Changing a minibinder against DMP19, one candidate at a time

The target is the DNA mimic protein DMP19 C-terminal domain-containing protein from Bacteroidota.

Target sequence: MEFLPIIEKDKFEGQSDKDWDFIYTILEPYQHAIDEVEDENVILDQLCDDQHTLLIYDALYGQVTNGGFLQLIHNGYGPFVFDPVFIEDLERWSLNATAELLKEANVIYLNHKDYLEEERDLREFSALCKHFKEFEPFDDLFYEMMEDEVSRFRKYIEDHIAEFAKIV

Starting binder sequence: MSVAEEILEVAERLSKEEKQRLLGYLGTSGVHHTDDDELAEKIIDFVEENVDSVDDEVIEKFAELMKELDNKPVRVAIYDFARRR

In silico complex, binder last:
């Protein structure tokens, strides 16, 4: 079974020049479909490899930009983002800088995985942020390069649009 | 537009549950993106006191608190929440 959203062409009209305006237009039906089911795997199991890469990159971007790699790991995304298959997919999408960043950050993740993945409330998370500084260089680098990398991400989606949506 | 105005604009169309997620999401963003320990404590205290009972007044007070954090990462987080929700 295959999930492929239908998006009307006029949904892309009137947008700003921001890459994320385009990307969120593609993502919206995925997010909607996932929100409509009790078990997200009902939707996720219908996705092709590139559709998985789309969703995992969105999670990577949203988590790191919101609360850094510490937040990403705290919220359970470490196994998906640091997965060698995802990193290889980023290289295939020409996001080589992001792929290299993740390979290096993964060393820290694997060394501290159990500690970083402990459940924490906001106060405990804040305390972790104050004393676990090993991801700060990677957070900073992510912010520095994110606009260029997002443009490459968008370009891949545009060049392979039929894999992500049927435009009508 | 200020951080406060952006937060209020995003929250205008949100359900109660979405307002709770916005408070938690931007609370985390604020804590992560500030070096001001006093401001971080204010954000934590505010989120802990209000997360179970978020209404428009809570969001207005939160937006006012977040005015002290007018930086690019927080603005990115607001935009991202608005589109991803």
């Amino acid at each position: 079974m295959e999930f492929l959203p239908i998006i009307e062409k006029d949904k892309f009209e009137g947008q700003s020049d921001k890459d994320w305006d385009f990307i969120y237009t593609i993502l919206e039906p995925y997010q909607h479909a996932i929100d409509e089911v009790e078990d997200e795997n009902v939707i996720l199991d219908q996705l092709c490899d590139d559709q998985h890469t789309l969703l995992i990159y969105d999670a990577l971007y949203g988590q790191v930009t919101n609360g850094g790699f510490l937040q990403l790991i705290h919220n359970g995304y470490g196994p998906f983002v640091f997965d060698p298959v995802f990193i290889e997919d980023l290289e295939r999408w020409s996001l080589n800088a992001t792929a290299e960043l993740l390979k290096e950050a993964n060393v820290i993740y694997l060394n501290h995985k159990d500690y970083l993945e402990e459940e924490r409330d906001l106060r405990e998370f804040s305390a972790l942020c104050k004393h676990f500084k090993e991801f700060e260089p990677f957070d900073d680098l992510f912010y520095e390069m994110m606009e260029d990398e997002v443009s490459r991400f968008r370009k891949y989606i545009e060049d392979h649009i039929a894999e992500f949506a049927k435009i009508v | 537009m200020s951080v406060a105005e952006e937060i209020l604009e995003v929250a205008e169309r949100l359900s109660k549950e979405e307002k709770q997620r916005l408070l938690g999401y931007l609370g985390t963003s604020g804590v992560h993106h500030t070096d001001d320990d006093e401001l971080a404590e204010k954000i934590i205290d505010f989120v802990e006191e209000n997360v179970d009972s978020v209404d428009d007044e809570v969001i207005e007070k939160f937006a006012e608190l977040m005015k002290e954090l007018d930086n690019k990462p927080v603005r990115v987080a607001i935009y991202d929440f608005a589109r991803r929700r």

Every structure and every effect on binding described here is a computer prediction, not a measurement.

Which binds more strongly, a candidate with S29D and E48P or the starting binder, our first baseline? Binder S29 rests against target N66 and hydrogen-bonds to its backbone, while binder E48 forms a salt bridge with target R123, close to the like-charged D121.

Prediction: The baseline, by far. The candidate cannot be placed reliably on the target. Burying a charge or putting proline in helix 3 could each be responsible.

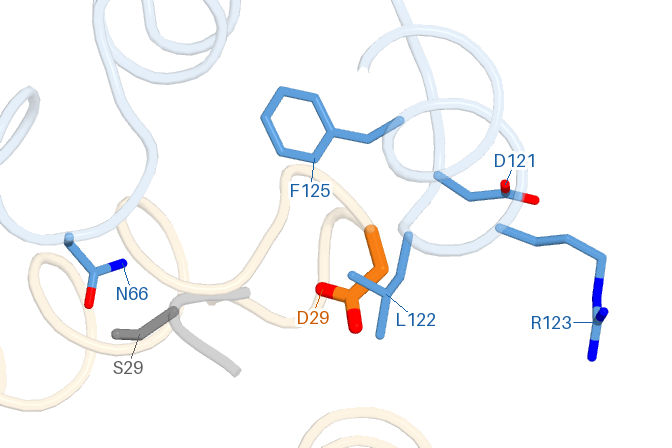
S29D, overlaid on the earlier pose, with the old side chain gray, the new one orange and target N66, D121, L122, R123 and F125 blue. Throughout, dashed lines are the polar contacts of just the one model drawn; the description keeps to bonds found in a majority of the models.

What happens to binding with Y25A and H33V? Binder Y25 hydrogen-bonds to target G62 and N66, and binder H33, in a loop, to target T65, N66 and Y143.

Prediction: Binding decreases. A25 only grazes target N66, and V33 has no lasting contact. The smaller, nonpolar side chains probably leave this patch unsatisfied, though their effects cannot be separated.

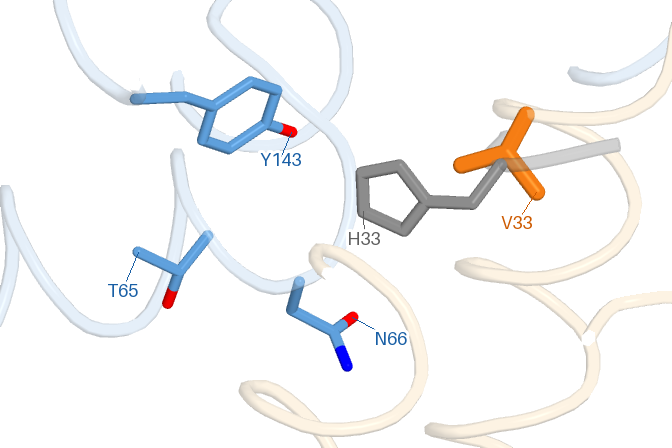
H33V beside target T65, N66 and Y143.

Would I44V be preferred over the baseline? Binder I44, in helix 3, lies against target L122, R123 and S126.

Prediction: Yes, it binds far better and becomes the baseline. V44 keeps target L122 and R123, while binder V31, H32 and T34 gain contacts with target F125, D139 and K130, respectively. Binder Y25 and Y79 lose some contact, but trimming a methyl group may let the helices settle more comfortably.

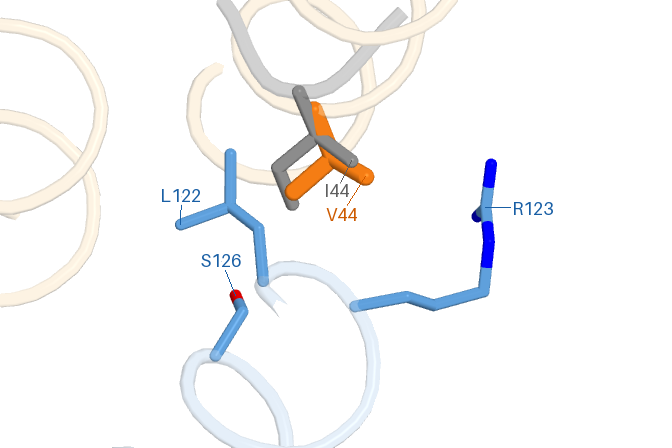
I44V beside target L122, R123 and S126.

How does H33N with E48A rank against the baseline? Binder H33 touches target N66 and hydrogen-bonds to Y143, and binder E48 pairs with target R123.

Prediction: The baseline binds much more strongly. No dependable binding arrangement emerges, perhaps because ring packing and a salt bridge disappear together.

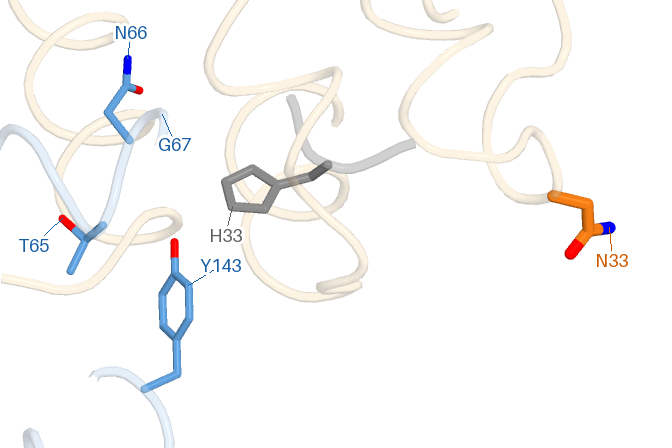
H33N, overlaid on the earlier pose, with target T65, N66, G67 and Y143.

What does D37Y do to binding? Binder D37, in helix 3, only brushes target K130.

Prediction: Binding drops sharply, and the binder's placement becomes uncertain. So light a contact hardly explains this, although an acid may suit the nearby lysine better than a bulky ring does.

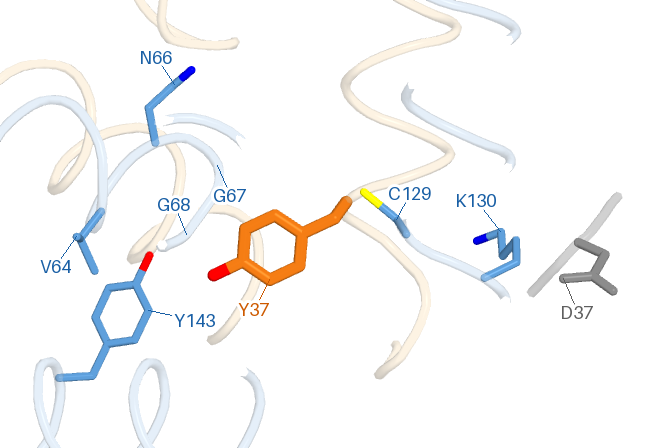
D37Y, overlaid on the earlier pose, with target residues including N66, C129, K130 and Y143.

Is V76K preferable to the baseline? Binder V76, in helix 5, nestles against target T65 and M146.

Prediction: No, the baseline binds far better. The candidate finds no convincing position. A long, charged lysine probably fits poorly where a compact nonpolar group met the target.

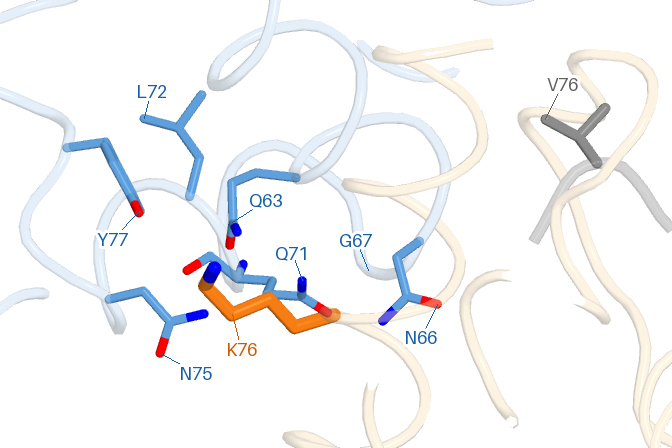
V76K, overlaid on the earlier pose, with target residues including Q63, N66, Q71 and Y77.

Which binds more strongly, V31I or the baseline? Binder V31, in helix 2, sits against target F125 and S126.

Prediction: Neither; they look equivalent, so the baseline stays. I31 touches target L122 and S126. Binder E41 gains a salt bridge to target K130 while other contacts fade, suggesting an even trade.

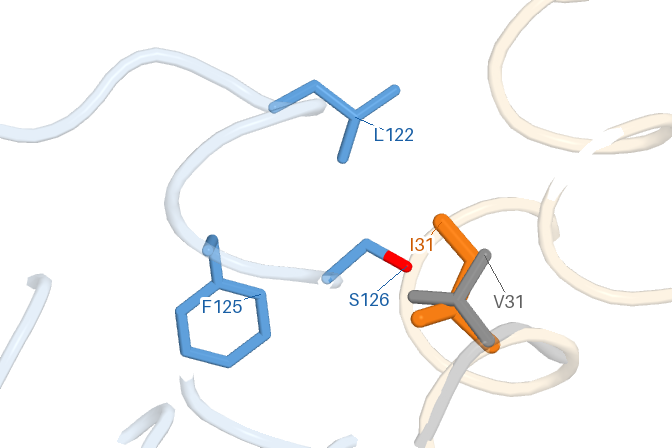
V31I beside target L122, F125 and S126.

How does binding respond to H32Q? Binder H32, in helix 2, touches target G67, G68 and C129, hydrogen-bonding to D139 and the G67 backbone.

Prediction: Binding falls steeply, with no trustworthy placement. Flexible glutamine may bring a polar group into this close-fitting site without satisfying it, which need not mean that histidine is the only option.

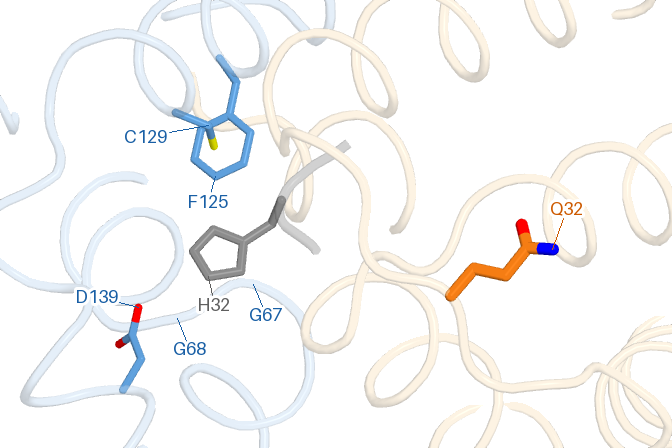
H32Q, overlaid on the earlier pose, with target G67, G68, F125, C129 and D139.

Would A40V engage the target better than the baseline? Binder A40, in helix 3, just reaches target S126 and K130.

Prediction: No, the baseline binds better. V40 skims target S126. Binder H33 gains a hydrogen bond to target T65, but binder H32 and T34 lose target C129 and K130, respectively. The extra bulk may nudge these neighbours aside.

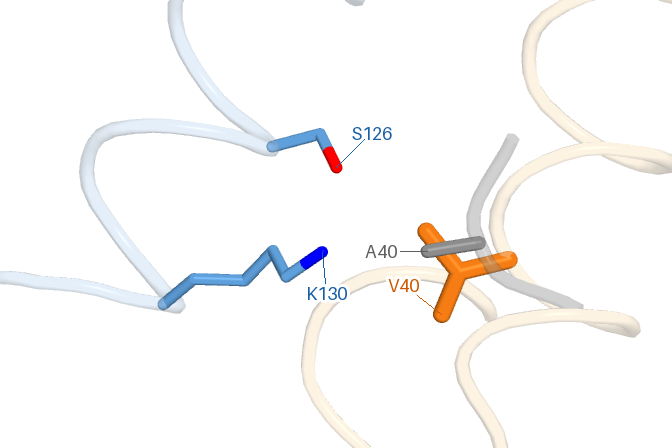
A40V beside target S126 and K130.

Where does A40M rank against the baseline? It replaces the same binder alanine, lightly touching target S126 and K130, with a long, flexible side chain.

Prediction: The baseline is stronger. M40 does settle against both target residues, but the shifts seen with valine recur, and binder V31 loses target F125. Filling this space seems to cost more than it returns.

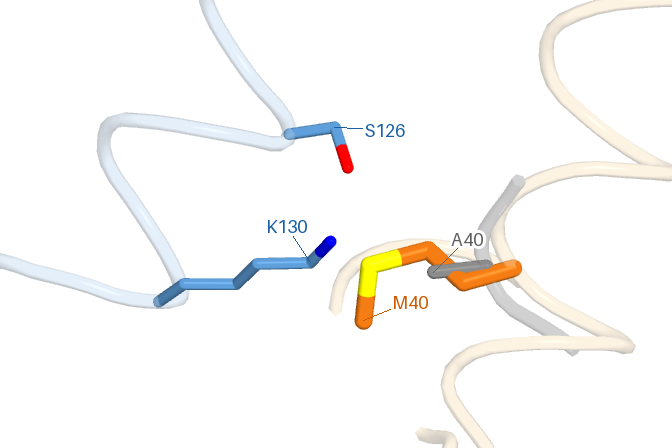
A40M beside target S126 and K130.

What happens with Y25F and D36M together? Binder Y25 leans on target N66 and hydrogen-bonds to it through its own backbone, while binder loop residue D36 grazes target K130.

Prediction: Binding decreases greatly, and no reliable complex forms. Losing the tyrosine hydroxyl or the acid near the lysine could matter, but neither change is isolated.

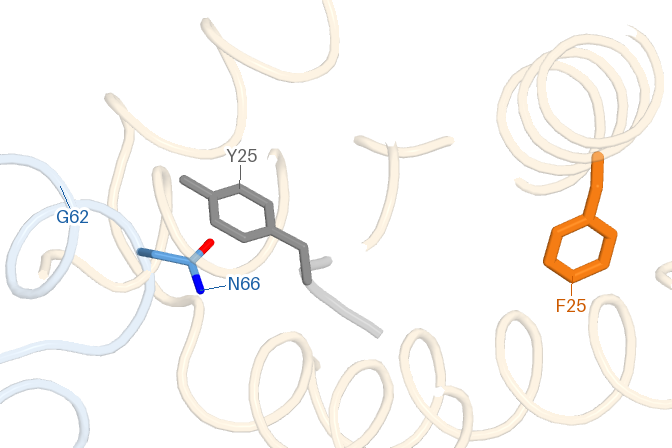
Y25F, overlaid on the earlier pose, with target G62 and N66.

Would E41Y with K72Q be favored over the baseline? Binder E41 forms a salt bridge with target R123, as binder K72 does with target E147.

Prediction: No, the baseline binds much better. The candidate has no well-defined position on the target. Removing both charge pairs is a plausible cause, as is the bulk of tyrosine.

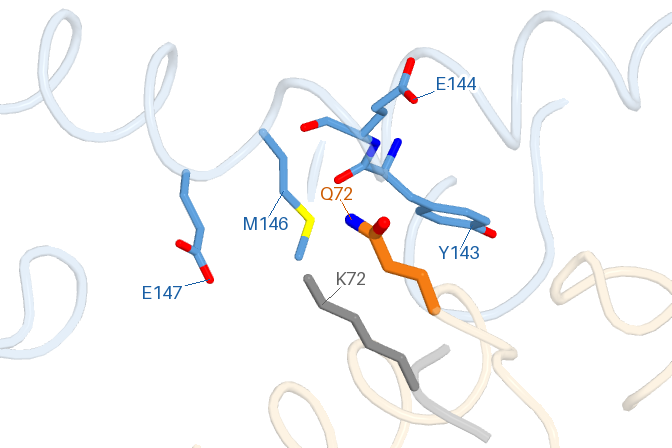
K72Q beside target Y143, E144, M146 and E147.

Which is stronger, G27A or the baseline? Binder G27, in helix 2, makes only glancing contact with target L122.

Prediction: The candidate appears stronger and becomes the baseline. A27 still only grazes L122, and binder T34 loses its hydrogen bond to target K130, so contacts do not explain the gain. Alanine favors helices more than glycine does and may steady this one.

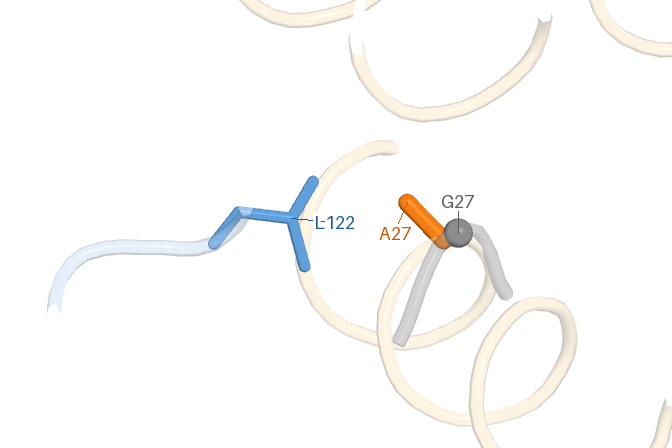
G27A beside target L122.

What do H32A and D80N do to binding? Binder H32 touches target C129 and hydrogen-bonds to G67 and D139, while binder D80, in helix 5, hydrogen-bonds to target Y24.

Prediction: Binding increases, and both changes join the baseline. A32 rests on target G67, N80 hydrogen-bonds to target T65, and binder Y79 loses a hydrogen bond to target D21. Alanine may fit without needing the polar partners glutamine would, and asparagine may suit an acidic neighbourhood better than aspartate. Either could account for the gain.

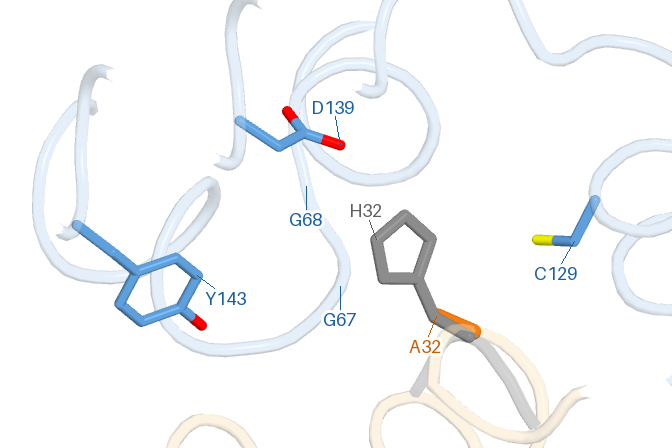
H32A beside target G67, G68, C129, D139 and Y143.

How does Y25H compare with the baseline? Binder Y25 still lies against target N66, with a hydrogen bond from its own backbone.

Prediction: They look equivalent, and tyrosine stays. H25 keeps that bond but not the packing, and binder H33 loses its bond to the target N66 backbone. The retained bond needs no particular side chain, which may help histidine stand in.

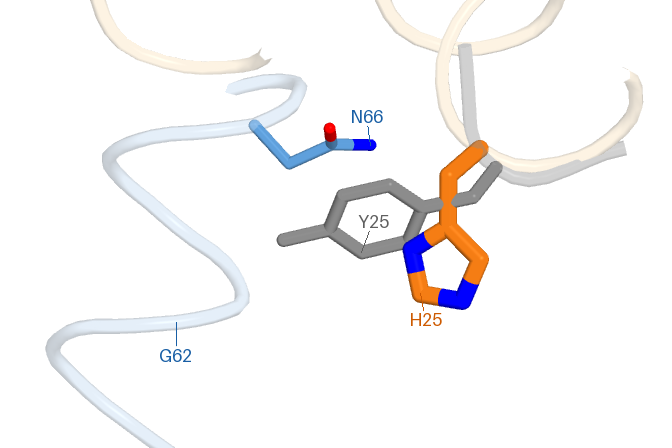
Y25H beside target G62 and N66.

What happens to binding with D37E? In the current baseline, binder D37 presses against target K130.

Prediction: Binding stays put, as does the baseline. E37 keeps that contact, although binder E41 loses its salt bridge to target R123. Set beside D37Y, this suggests that the site accepts a longer acid more readily than an uncharged ring.

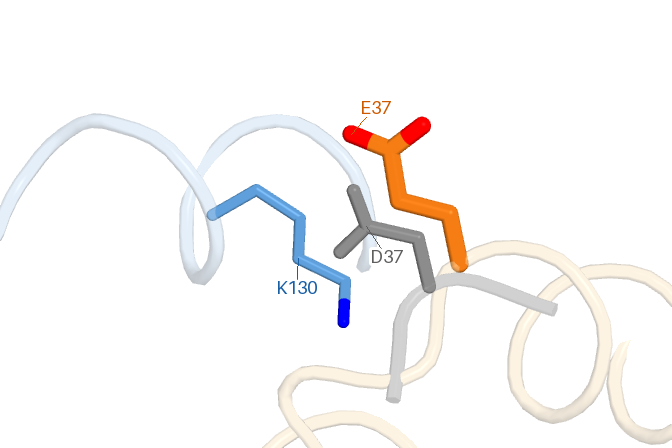
D37E beside target K130.

Would R13E with Y25H be preferred over the baseline? Binder R13 sits in a loop with no lasting target contact, and binder Y25 meets target N66.

Prediction: No; neither binds better, and the baseline is kept. E13 also stays off the interface, while H25 holds the backbone bond, touches target N66 and adds a side-chain hydrogen bond to it. That extra bond brings no evident benefit.

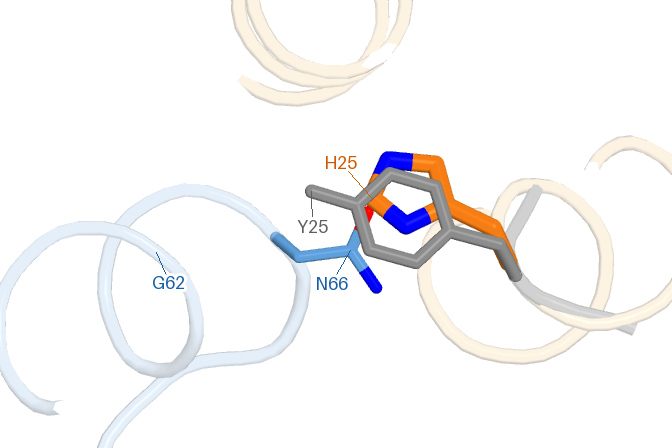
Y25H near target G62 and N66.

Which binds more strongly, the current baseline or that design with A40V? Binder A40 remains in faint contact with target S126 and K130.

Prediction: The baseline does. V40 merely brushes S126, and binder V76 loses contact with target Y143. As before, the position seems to favor alanine, perhaps for both its size and its ease in a helix.

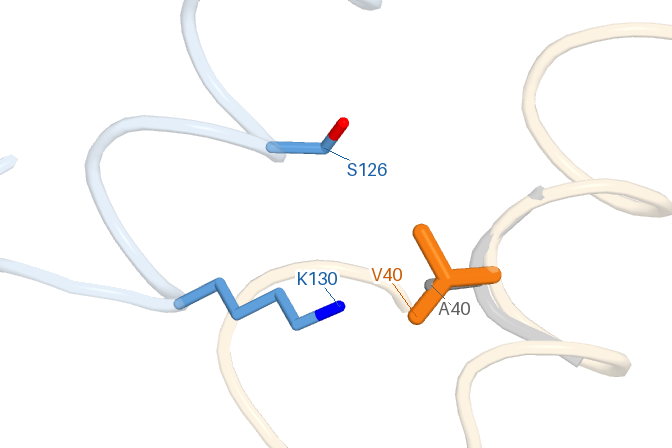
A40V near target S126 and K130.

The best design overall carries G27A, H32A, I44V and D80N, and is predicted to bind far better than the starting binder.

Final binder sequence: MSVAEEILEVAERLSKEEKQRLLGYLATSGVAHTDDDELAEKIVDFVEENVDSVDDEVIEKFAELMKELDNKPVRVAIYNFARRR

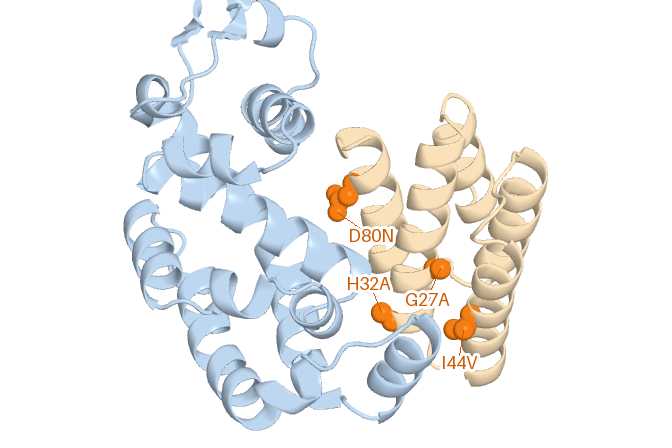
The final complex, with the target pale blue, the binder pale orange and side chains that differ from the start as orange spheres.

The predictions favor compact side chains facing the target helix that runs through L122, F125 and S126. That means valine at binder position 44, alanine at 27 and 40, and valine or isoleucine at 31. They also favor keeping the acids of helix 3, with binder E41, D45 and E48 facing target R123 and either aspartate or glutamate at 37 facing target K130.

Around target T65, N66 and G67, the favored binder offers hydrogen bonds from S29, H33, N80 and tyrosine or histidine at 25, alongside small nonpolar A32 and V76. The support for A32 and N80 applies only to the pair. Binder R83 and R84 meet target D21 and D58, though neither was varied.

The predictions argue against added bulk at binder position 40, tyrosine at 37, glutamine at 32 and lysine at 76. They also disfavor the paired changes that replace H33 or an acid facing target R123, and Y25F combined with D36M. Overall, a comfortable fit appears to count for more than additional contacts.